Researcher: What does the binder cover on its target?

Modeller: A mostly helical face with a short loop at one edge. The patch mixes acidic, basic and greasy spots. The target is rubrerythrin from Bacteria, perhaps one domain of it, and the binder is a nanobody. Every structure and every change in binding here is computed by a structure prediction model; nothing is measured in a lab.

Researcher: Here are the two chains, each numbered sequentially from its first residue.

Target, rubrerythrin: MSKLGGSKTEGNLKAAFAGESQANRRYLYFAQKADVEGYNDVATVFRSTAEGETGHAHGHLEFLEAVGDPATGLKIGGTSDNLKAAIAGETHEYTDMYPGMARTAREEGFDEIAEWFETLAKAEKSHAGRFQKALDTL
Binder, starting design: QVQLVETGGGLVQPGGSLKLSCAASGSTSSINAMGWYRQAPGKQRELVATMNKYGDIISEDSVKGRFTISRDNAKNTVYLQMNSLKPEDTAVYYCNALSKGKGIKFYWGQGTQVTVSS

The two are predicted to dock like this:
């Protein structure tokens, strides 16, 4: 019996999930712009295409439950495990990732973007707290 | 694997100071952030202060201006200087290290008790 963990297929599932998730958010963003510009039929195409991929993205994630959360490497599937994975991801984002990105942006002279990253770090800390409260009340 | 050893806890009067120390050993090059959490009786563990490998600091609002996190990279040691201590600072203080490789791992020290009491 083949082991998914450590396989090239595991890597491909992660890449496909990430790519489809990114495309979904891009298409929803484009749909908003199309509506603002009065291209409502085009906005419908963007939204329909984005929603059509949701089942496939979740299908990739269902396979990945056997090896762990593609974002954190932690166990997922049940609500308790999903909350722990979410907390871990948010904690990394607010303690390490966004503060580091903000520092780099300031060093390069992108102060507005640095402030955006700093704001997001605060938001991710709030998310971690809300997920922790949800976990505590299961 | 990473091991964390905390020192510096104790009993102090309100307004006093303590300095906590946490030495990391083992696979320390994999550490992305180190810091301090605390847990008071009957409460959830909460962040006090953390510093990533680039020196960026996140602190709780309730300790800003009173607590200062610092580190000595040569010793793989992080410090928490706690000034103007209040009874509500009473808690077990845990050192934490976050490592991100293939996945996220957290490492915890054994905890050190800080008691602020008249």

Modeller: In the starting model, the binder's CDR2 lies over target residues Tyr94 to Arg103, with binder Asp56 in a salt bridge with target Arg103. CDR3 covers target Thr72, Ala88, Thr91 and His92. Binder Asn32, in CDR1, hydrogen-bonds to target Asp96.

Researcher: Quick question on the first design: serine in place of Asn52 and glutamate in place of Asp56, both in CDR2. Asn52 hydrogen-bonds to the backbone of target Asp96; Asp56 touches Pro99 and pairs with Arg103. Is the binder predicted to bind better?

Modeller: No, it is predicted to bind worse, so the start remains the current lead. The model gives no reliable placement for either new side chain. Glutamate keeps the charge but is longer, which may upset a close fit; the two swaps can't be separated.

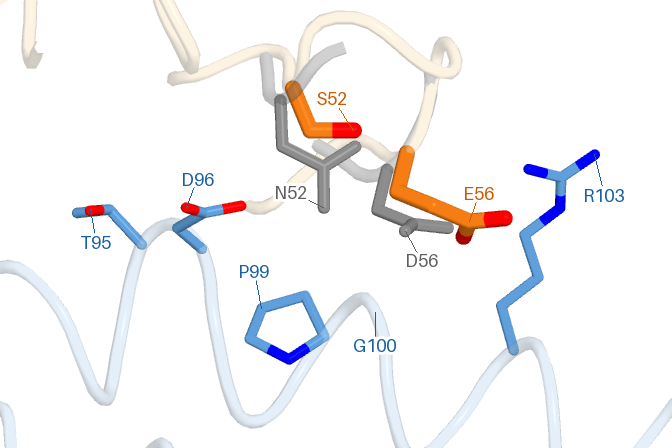
Serine in place of Asn52 and glutamate in place of Asp56, near target Thr95, Asp96, Pro99, Gly100 and Arg103; old side chains are gray, new ones orange and the target's residues blue. These views use one predicted model apiece and draw its polar contacts as dashes; some don't hold up in repeat predictions, and the text doesn't count them.

Researcher: Next, valine in place of Ala33 in CDR1, where alanine has no steady contact with the target. Estimate whether it improves, impairs or maintains binding.

Modeller: Likely improves, by prediction, and valine is carried forward. Val33 now rests against target Thr95 and Asp96. The probable reason is size: a larger nonpolar side chain reaches a surface that alanine misses.

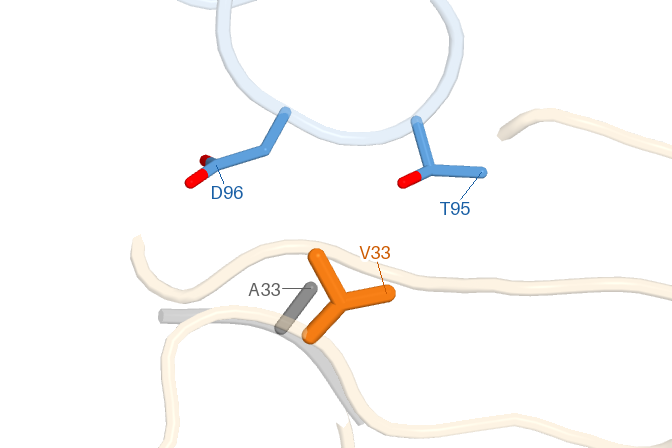
Valine in place of Ala33, beside target Thr95 and Asp96.

Researcher: Now three swaps together: threonine in place of Gly55, threonine in place of Asp56 and tyrosine in place of Lys100. Gly55 has no steady contact, Asp56 pairs with Arg103 and touches Pro99, and Lys100, in CDR3, lies against His92. Does this favour or disfavour binding?

Modeller: It strongly disfavours binding in the prediction, and the current lead stands. None of the three is placed with confidence. Threonine has no charge to offer Arg103, a plausible part of the loss, but the other swaps may contribute.

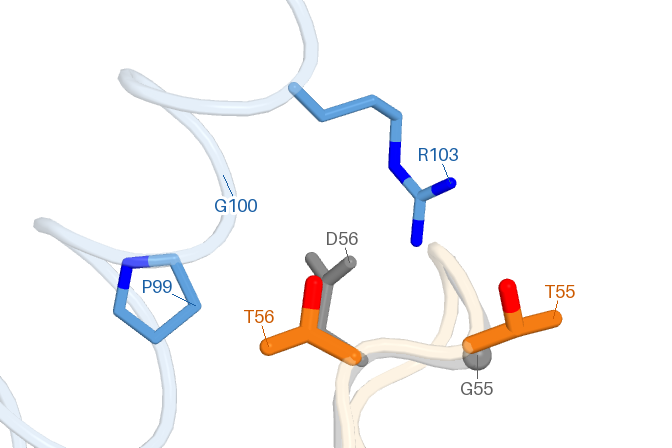
Threonine in place of Gly55 and of Asp56, laid onto the earlier design's pose near target Pro99, Gly100 and Arg103.

Researcher: True or false: with glutamate in place of Leu98 and valine in place of Ile104, the binder is predicted to bind less tightly than the current lead? Both sit in CDR3. Leu98 touches target Thr91 and His92; Ile104 touches Thr72, Ala88 and His92, and shares a backbone-to-backbone hydrogen bond with Thr72.

Modeller: True; binding is predicted to be much weaker, and neither swap is kept. The new side chains have no dependable pose. Glutamate puts a charge where a greasy leucine was, which may be costly, though this pair can't show how much each swap matters.

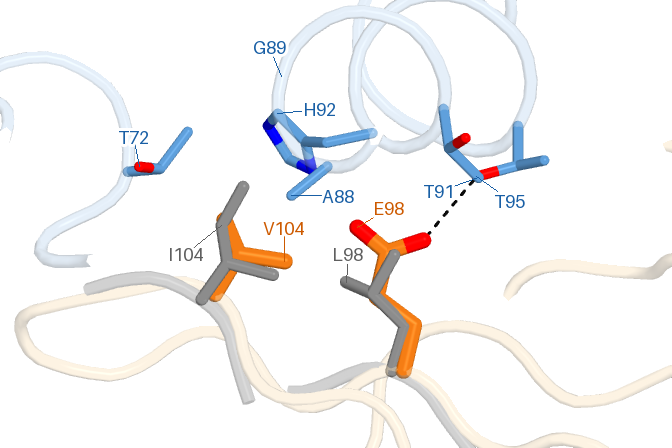
Glutamate in place of Leu98 and valine in place of Ile104, near target Thr72, Ala88, Gly89, Thr91, His92 and Thr95.

Researcher: Does this triple improve binding: histidine in place of Val33, leucine in place of Ile104 and serine in place of Phe106? Val33 covers Thr95 and Asp96, Ile104 has the contacts just described, and Phe106, also in CDR3, sits against Ala88 and Thr91.

Modeller: No, the prediction is far worse binding, so all three are dropped. Again the model can't settle the new side chains. Small, polar serine probably fills the space left by phenylalanine poorly, but no single swap can be blamed.

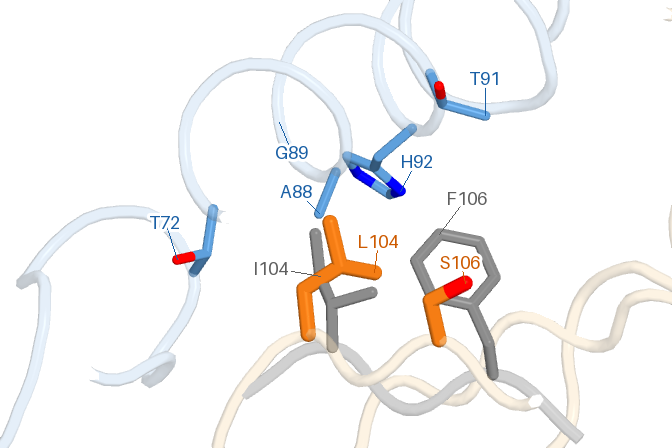
Leucine in place of Ile104 and serine in place of Phe106, near target Thr72, Ala88, Gly89, Thr91 and His92.

Researcher: Quick question: is the binder predicted to do better with threonine in place of Gly103 and leucine in place of Phe106? Gly103 only grazes Thr72 and Gly73, while Phe106 rests on Ala88 and Thr91.

Modeller: Yes, predicted binding goes up, and both swaps join the current lead. Thr103 now makes proper contact with Gly73, and Leu106 keeps Thr91 but loses Ala88. Elsewhere, binder Tyr37 gains a hydrogen bond to Tyr94 and Lys100 one to His92, while Gln44 loses its bond to Asp136 and Leu47 its contact with Tyr94. Leucine is smaller yet still greasy, which may suit this spot; the credit is shared.

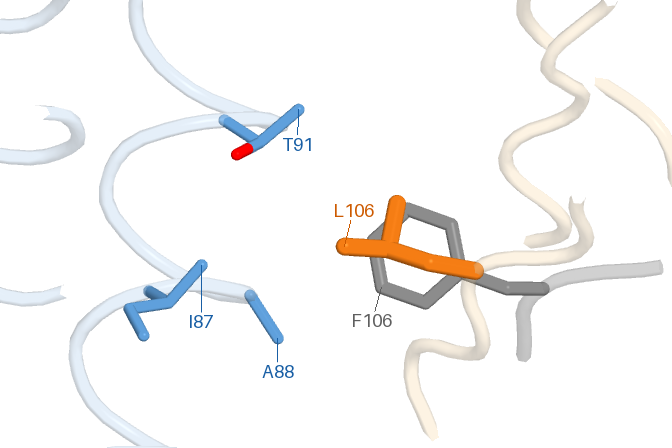
Leucine in place of Phe106, beside target Ile87, Ala88 and Thr91.

Researcher: Estimate the effect of isoleucine in place of Thr50, in CDR2, with valine in place of Ile104. Thr50 touches Thr95; Ile104 still covers Thr72, Ala88 and His92.

Modeller: Likely impairs, and by a large margin in the prediction. The current lead is unchanged. Neither new residue gets a trustworthy pose, so contacts don't explain the drop. Valine is slightly smaller than isoleucine and may fill the space less well, but Thr50 changes too.

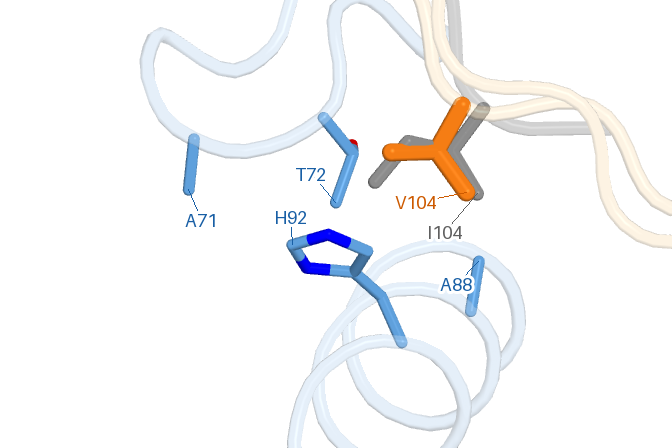
Valine in place of Ile104, near target Ala71, Thr72, Ala88 and His92.

Researcher: Comment on three swaps: arginine in place of Asn32, aspartate in place of Tyr54 and valine in place of Ile58. Asn32 hydrogen-bonds to Asp96, Tyr54 in CDR2 hardly reaches Arg103, and Ile58 rests on Pro99. Do they favour binding?

Modeller: They favour it in the prediction, and all three are carried forward. Arg32 forms a salt bridge with target Asp96, Asp54 forms one with target Arg103, and Val58 keeps Pro99. Lys100 loses its hydrogen bond to His92. Opposite charges meeting at two places probably help, though the swaps aren't tested singly.

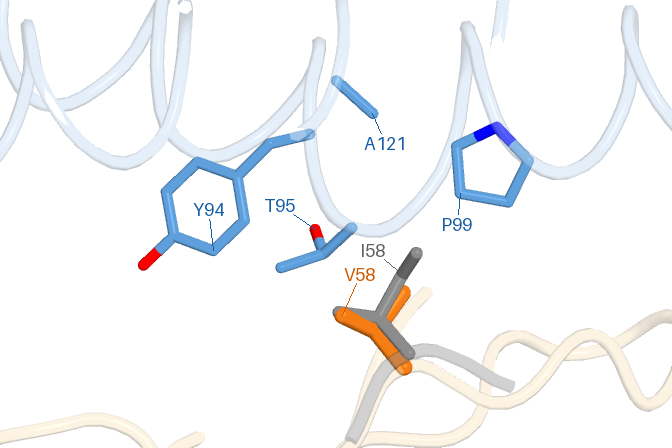
Valine in place of Ile58, near target Tyr94, Thr95, Pro99 and Ala121.

Researcher: True or false: with glutamine in place of Lys100, the binder is predicted to bind less tightly than the current lead? Lys100 lies against His92.

Modeller: False; predicted binding is roughly equal, and lysine stays. Gln100 keeps the contact with His92 and adds a hydrogen bond to it. That suggests lysine's positive charge matters little here.

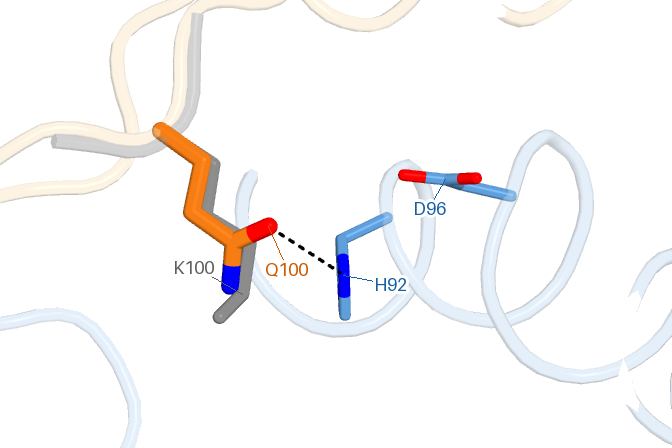
Glutamine in place of Lys100, near target His92 and Asp96.

Researcher: Does tyrosine in place of Arg32, with threonine in place of Ile104, improve binding? Arg32 pairs with Asp96, and Ile104 covers Thr72, Ala88 and His92.

Modeller: No, it is predicted to make binding worse, so both swaps are left out. Tyr32 only brushes Asp96. Thr104 keeps the backbone hydrogen bond to Thr72 and the contact with Ala88 but loses His92. Lys100 picks up a salt bridge with Asp96, evidently not enough to compensate. Losing arginine's charge is a likely factor, but the change at Ile104 may be another.

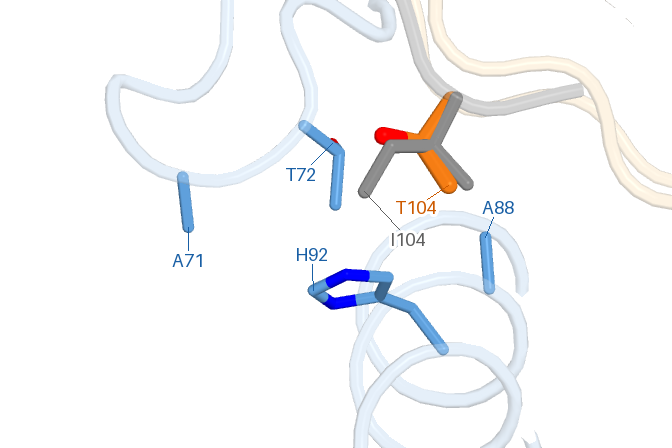
Threonine in place of Ile104, near target Ala71, Thr72, Ala88 and His92.

Researcher: Quick question: alanine in place of Thr103 and glutamate in place of Lys105, both in CDR3. Thr103 touches Gly73, and Lys105 has no steady contact. Better predicted binding?

Modeller: Yes, binding is predicted to improve, and both become part of the current lead. Ala103 touches Gly73 and now Leu74, while Glu105 just grazes Leu74. A small nonpolar residue plausibly suits Leu74, but the gain belongs to the pair.

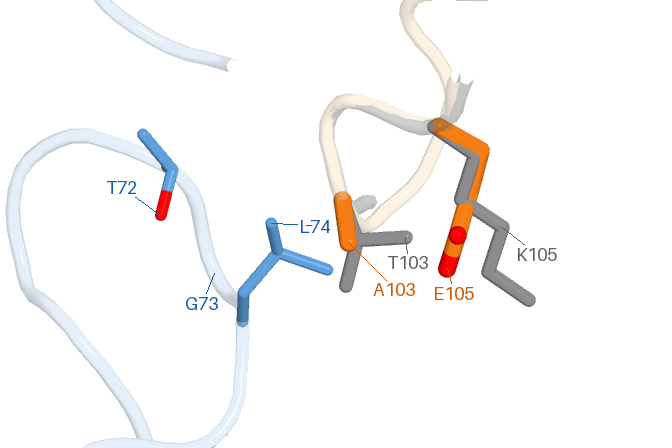
Alanine in place of Thr103 and glutamate in place of Lys105, near target Thr72, Gly73 and Leu74.

Researcher: Estimate the effect of serine in place of Asp56, threonine in place of Val58 and serine in place of Glu105. Asp56 pairs with Arg103 and touches Pro99, Val58 rests on Pro99, and Glu105 grazes Leu74.

Modeller: Likely impairs, according to the prediction; the current lead holds. Ser56 keeps Pro99 but not Arg103. Thr58 hydrogen-bonds to the backbone of Tyr94, and Ser105 touches nothing steadily. Asn52 gains a hydrogen bond to the backbone of Asp96, and the backbone of Asp54 gains one to Arg103. The lost charge at position 56 may outweigh these gains, though three swaps are mixed.

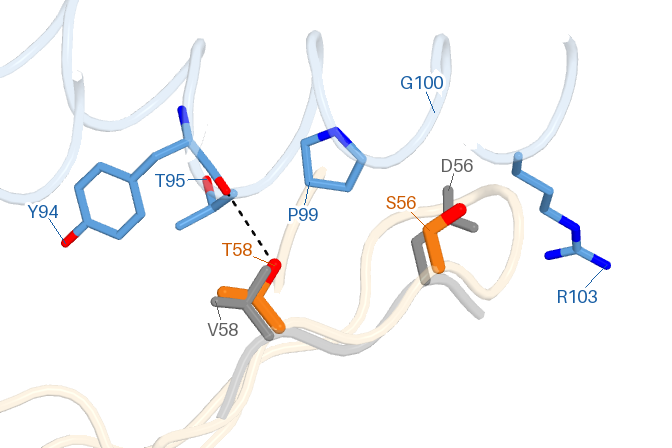
Serine in place of Asp56 and threonine in place of Val58, near target Tyr94, Thr95, Pro99, Gly100 and Arg103.

Researcher: Does valine in place of Thr50, with tyrosine in place of Asp56, favour or disfavour binding? Thr50 touches Thr95; Asp56 has its salt bridge with Arg103 and contact with Pro99.

Modeller: It disfavours binding, with a large predicted loss, and neither is adopted. Val50 keeps Thr95. Tyr56 lies against Gly100 and Arg103, but its position's salt bridge is gone, as is Asp54's, and Ala103 loses Leu74. An uncharged ring can't replace aspartate's charge, a likely cause, yet this pair doesn't isolate it.

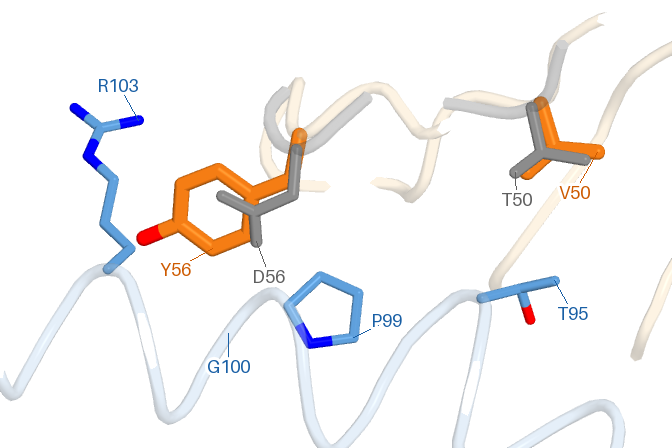
Valine in place of Thr50 and tyrosine in place of Asp56, near target Thr95, Pro99, Gly100 and Arg103.

Researcher: Then take tyrosine in place of Asp56 alone, where aspartate again pairs with Arg103 and touches Pro99. True or false: this design is predicted to bind less tightly than the current lead?

Modeller: True; predicted binding is again far weaker, and aspartate stays. Tyr56 touches only Pro99. Asp54 loses its salt bridge with Arg103, Asn52 its contact with Asp96, and Val58 its contact with Pro99. So this swap is enough for a large predicted loss by itself, probably because the negative charge facing Arg103 disappears.

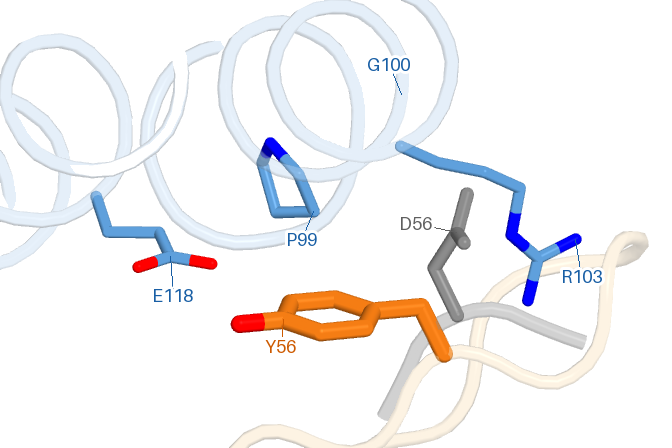
Tyrosine in place of Asp56 alone, near target Pro99, Gly100, Arg103 and Glu118.

Researcher: Does aspartate in place of Leu98 improve binding? Leu98 rests on Thr91 and His92.

Modeller: No, the prediction is much worse binding, and leucine is retained. Asp98 merely skims His92 and Thr95, while Ala103 loses Leu74 and Leu106 loses Thr91. A short, charged side chain likely makes a poor substitute for a greasy one here.

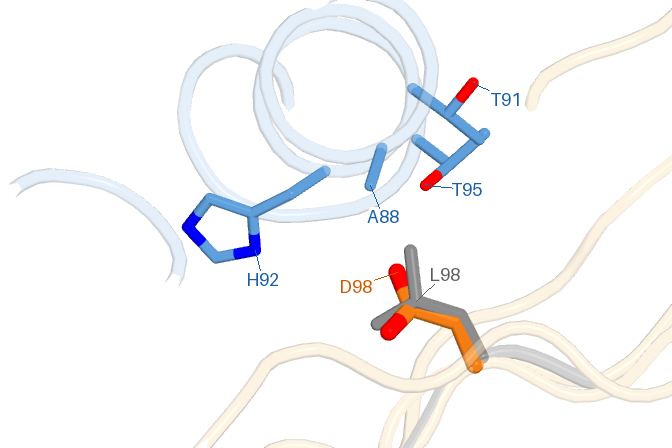
Aspartate in place of Leu98, near target Ala88, Thr91, His92 and Thr95.

Researcher: Quick question: serine in place of Val33 and glutamine in place of Asp56. Val33 covers Thr95 and Asp96; Asp56 is as before. Is binding predicted to improve?

Modeller: No, it is predicted to bind far worse, so neither swap is kept. Ser33 hydrogen-bonds to Thr95, and Gln56 still touches Pro99 and Arg103 but without a salt bridge. Asp54 trades its salt bridge with Arg103 for a backbone hydrogen bond, and Asn52 now bonds to Asp96's backbone instead of its side chain. Contact without charge seems insufficient at position 56, though losing valine may also hurt.

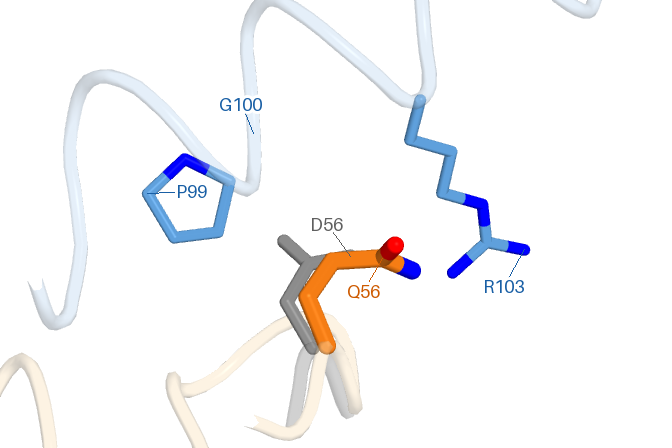
Glutamine in place of Asp56, near target Pro99, Gly100 and Arg103.

Researcher: Estimate the effect of leucine in place of Lys100, which touches His92 and hydrogen-bonds to it.

Modeller: Likely maintains; predicted binding is about the same, and lysine stays. Leu100 keeps contact with His92 without the hydrogen bond, and Asn52 loses its contact with Asp96. Contact with His92 may matter more here than charge or hydrogen bonding.

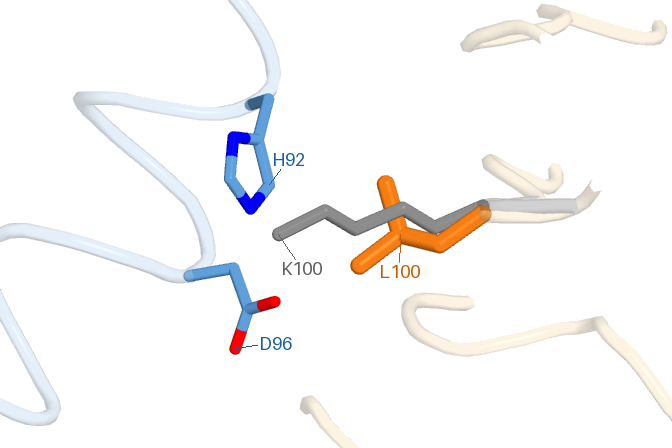
Leucine in place of Lys100, near target His92 and Asp96.

Researcher: Which design ends up best?

Modeller: The one carrying Arg32, Val33, Asp54, Val58, Ala103, Glu105 and Leu106. It is predicted to bind far better than the start.

Final design: QVQLVETGGGLVQPGGSLKLSCAASGSTSSIRVMGWYRQAPGKQRELVATMNKDGDIVSEDSVKGRFTISRDNAKNTVYLQMNSLKPEDTAVYYCNALSKGKAIELYWGQGTQVTVSS

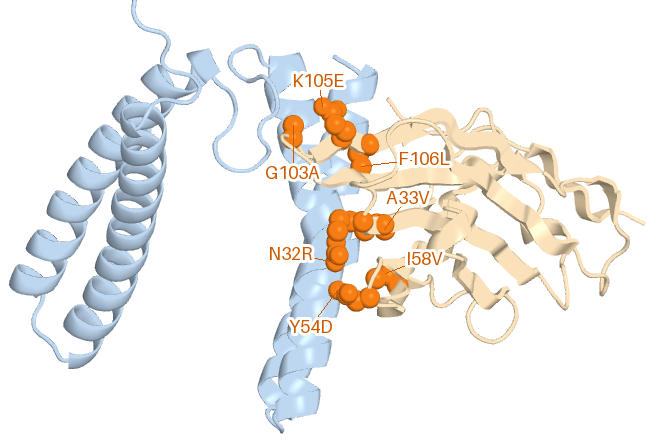
The whole final complex, with the target pale blue, the binder pale orange and the side chains that differ from the start as orange spheres.

Researcher: So what does this target want from a binder?

Modeller: The predictions favor negative charge facing target Arg103. Asp56 is the clearest case: tyrosine alone brings a large predicted loss, and designs with serine, threonine, glutamine or even glutamate there all fare worse, though alongside other swaps. Asp54 adds a second partner for Arg103, and Arg32 answers Asp96; both arrive in a winning trio, so their separate worth is unknown.

Position 33 favors a modest nonpolar side chain: valine beats alanine on its own, while histidine and serine appear only in losing combinations. Position 98 favors a greasy residue, since aspartate alone is strongly unfavourable in the prediction. Ile104 is best left alone, as valine, leucine and threonine all sit in losing designs, though never singly. Leucine at 106 and alanine at 103 look suitable, again from paired swaps.

Position 100 looks tolerant: lysine, glutamine and leucine come out alike, and tyrosine appears only in a losing triple. Avoid stripping the charge from Asp56 or placing one at 98, and treat Thr50 as unresolved, because it never changes alone.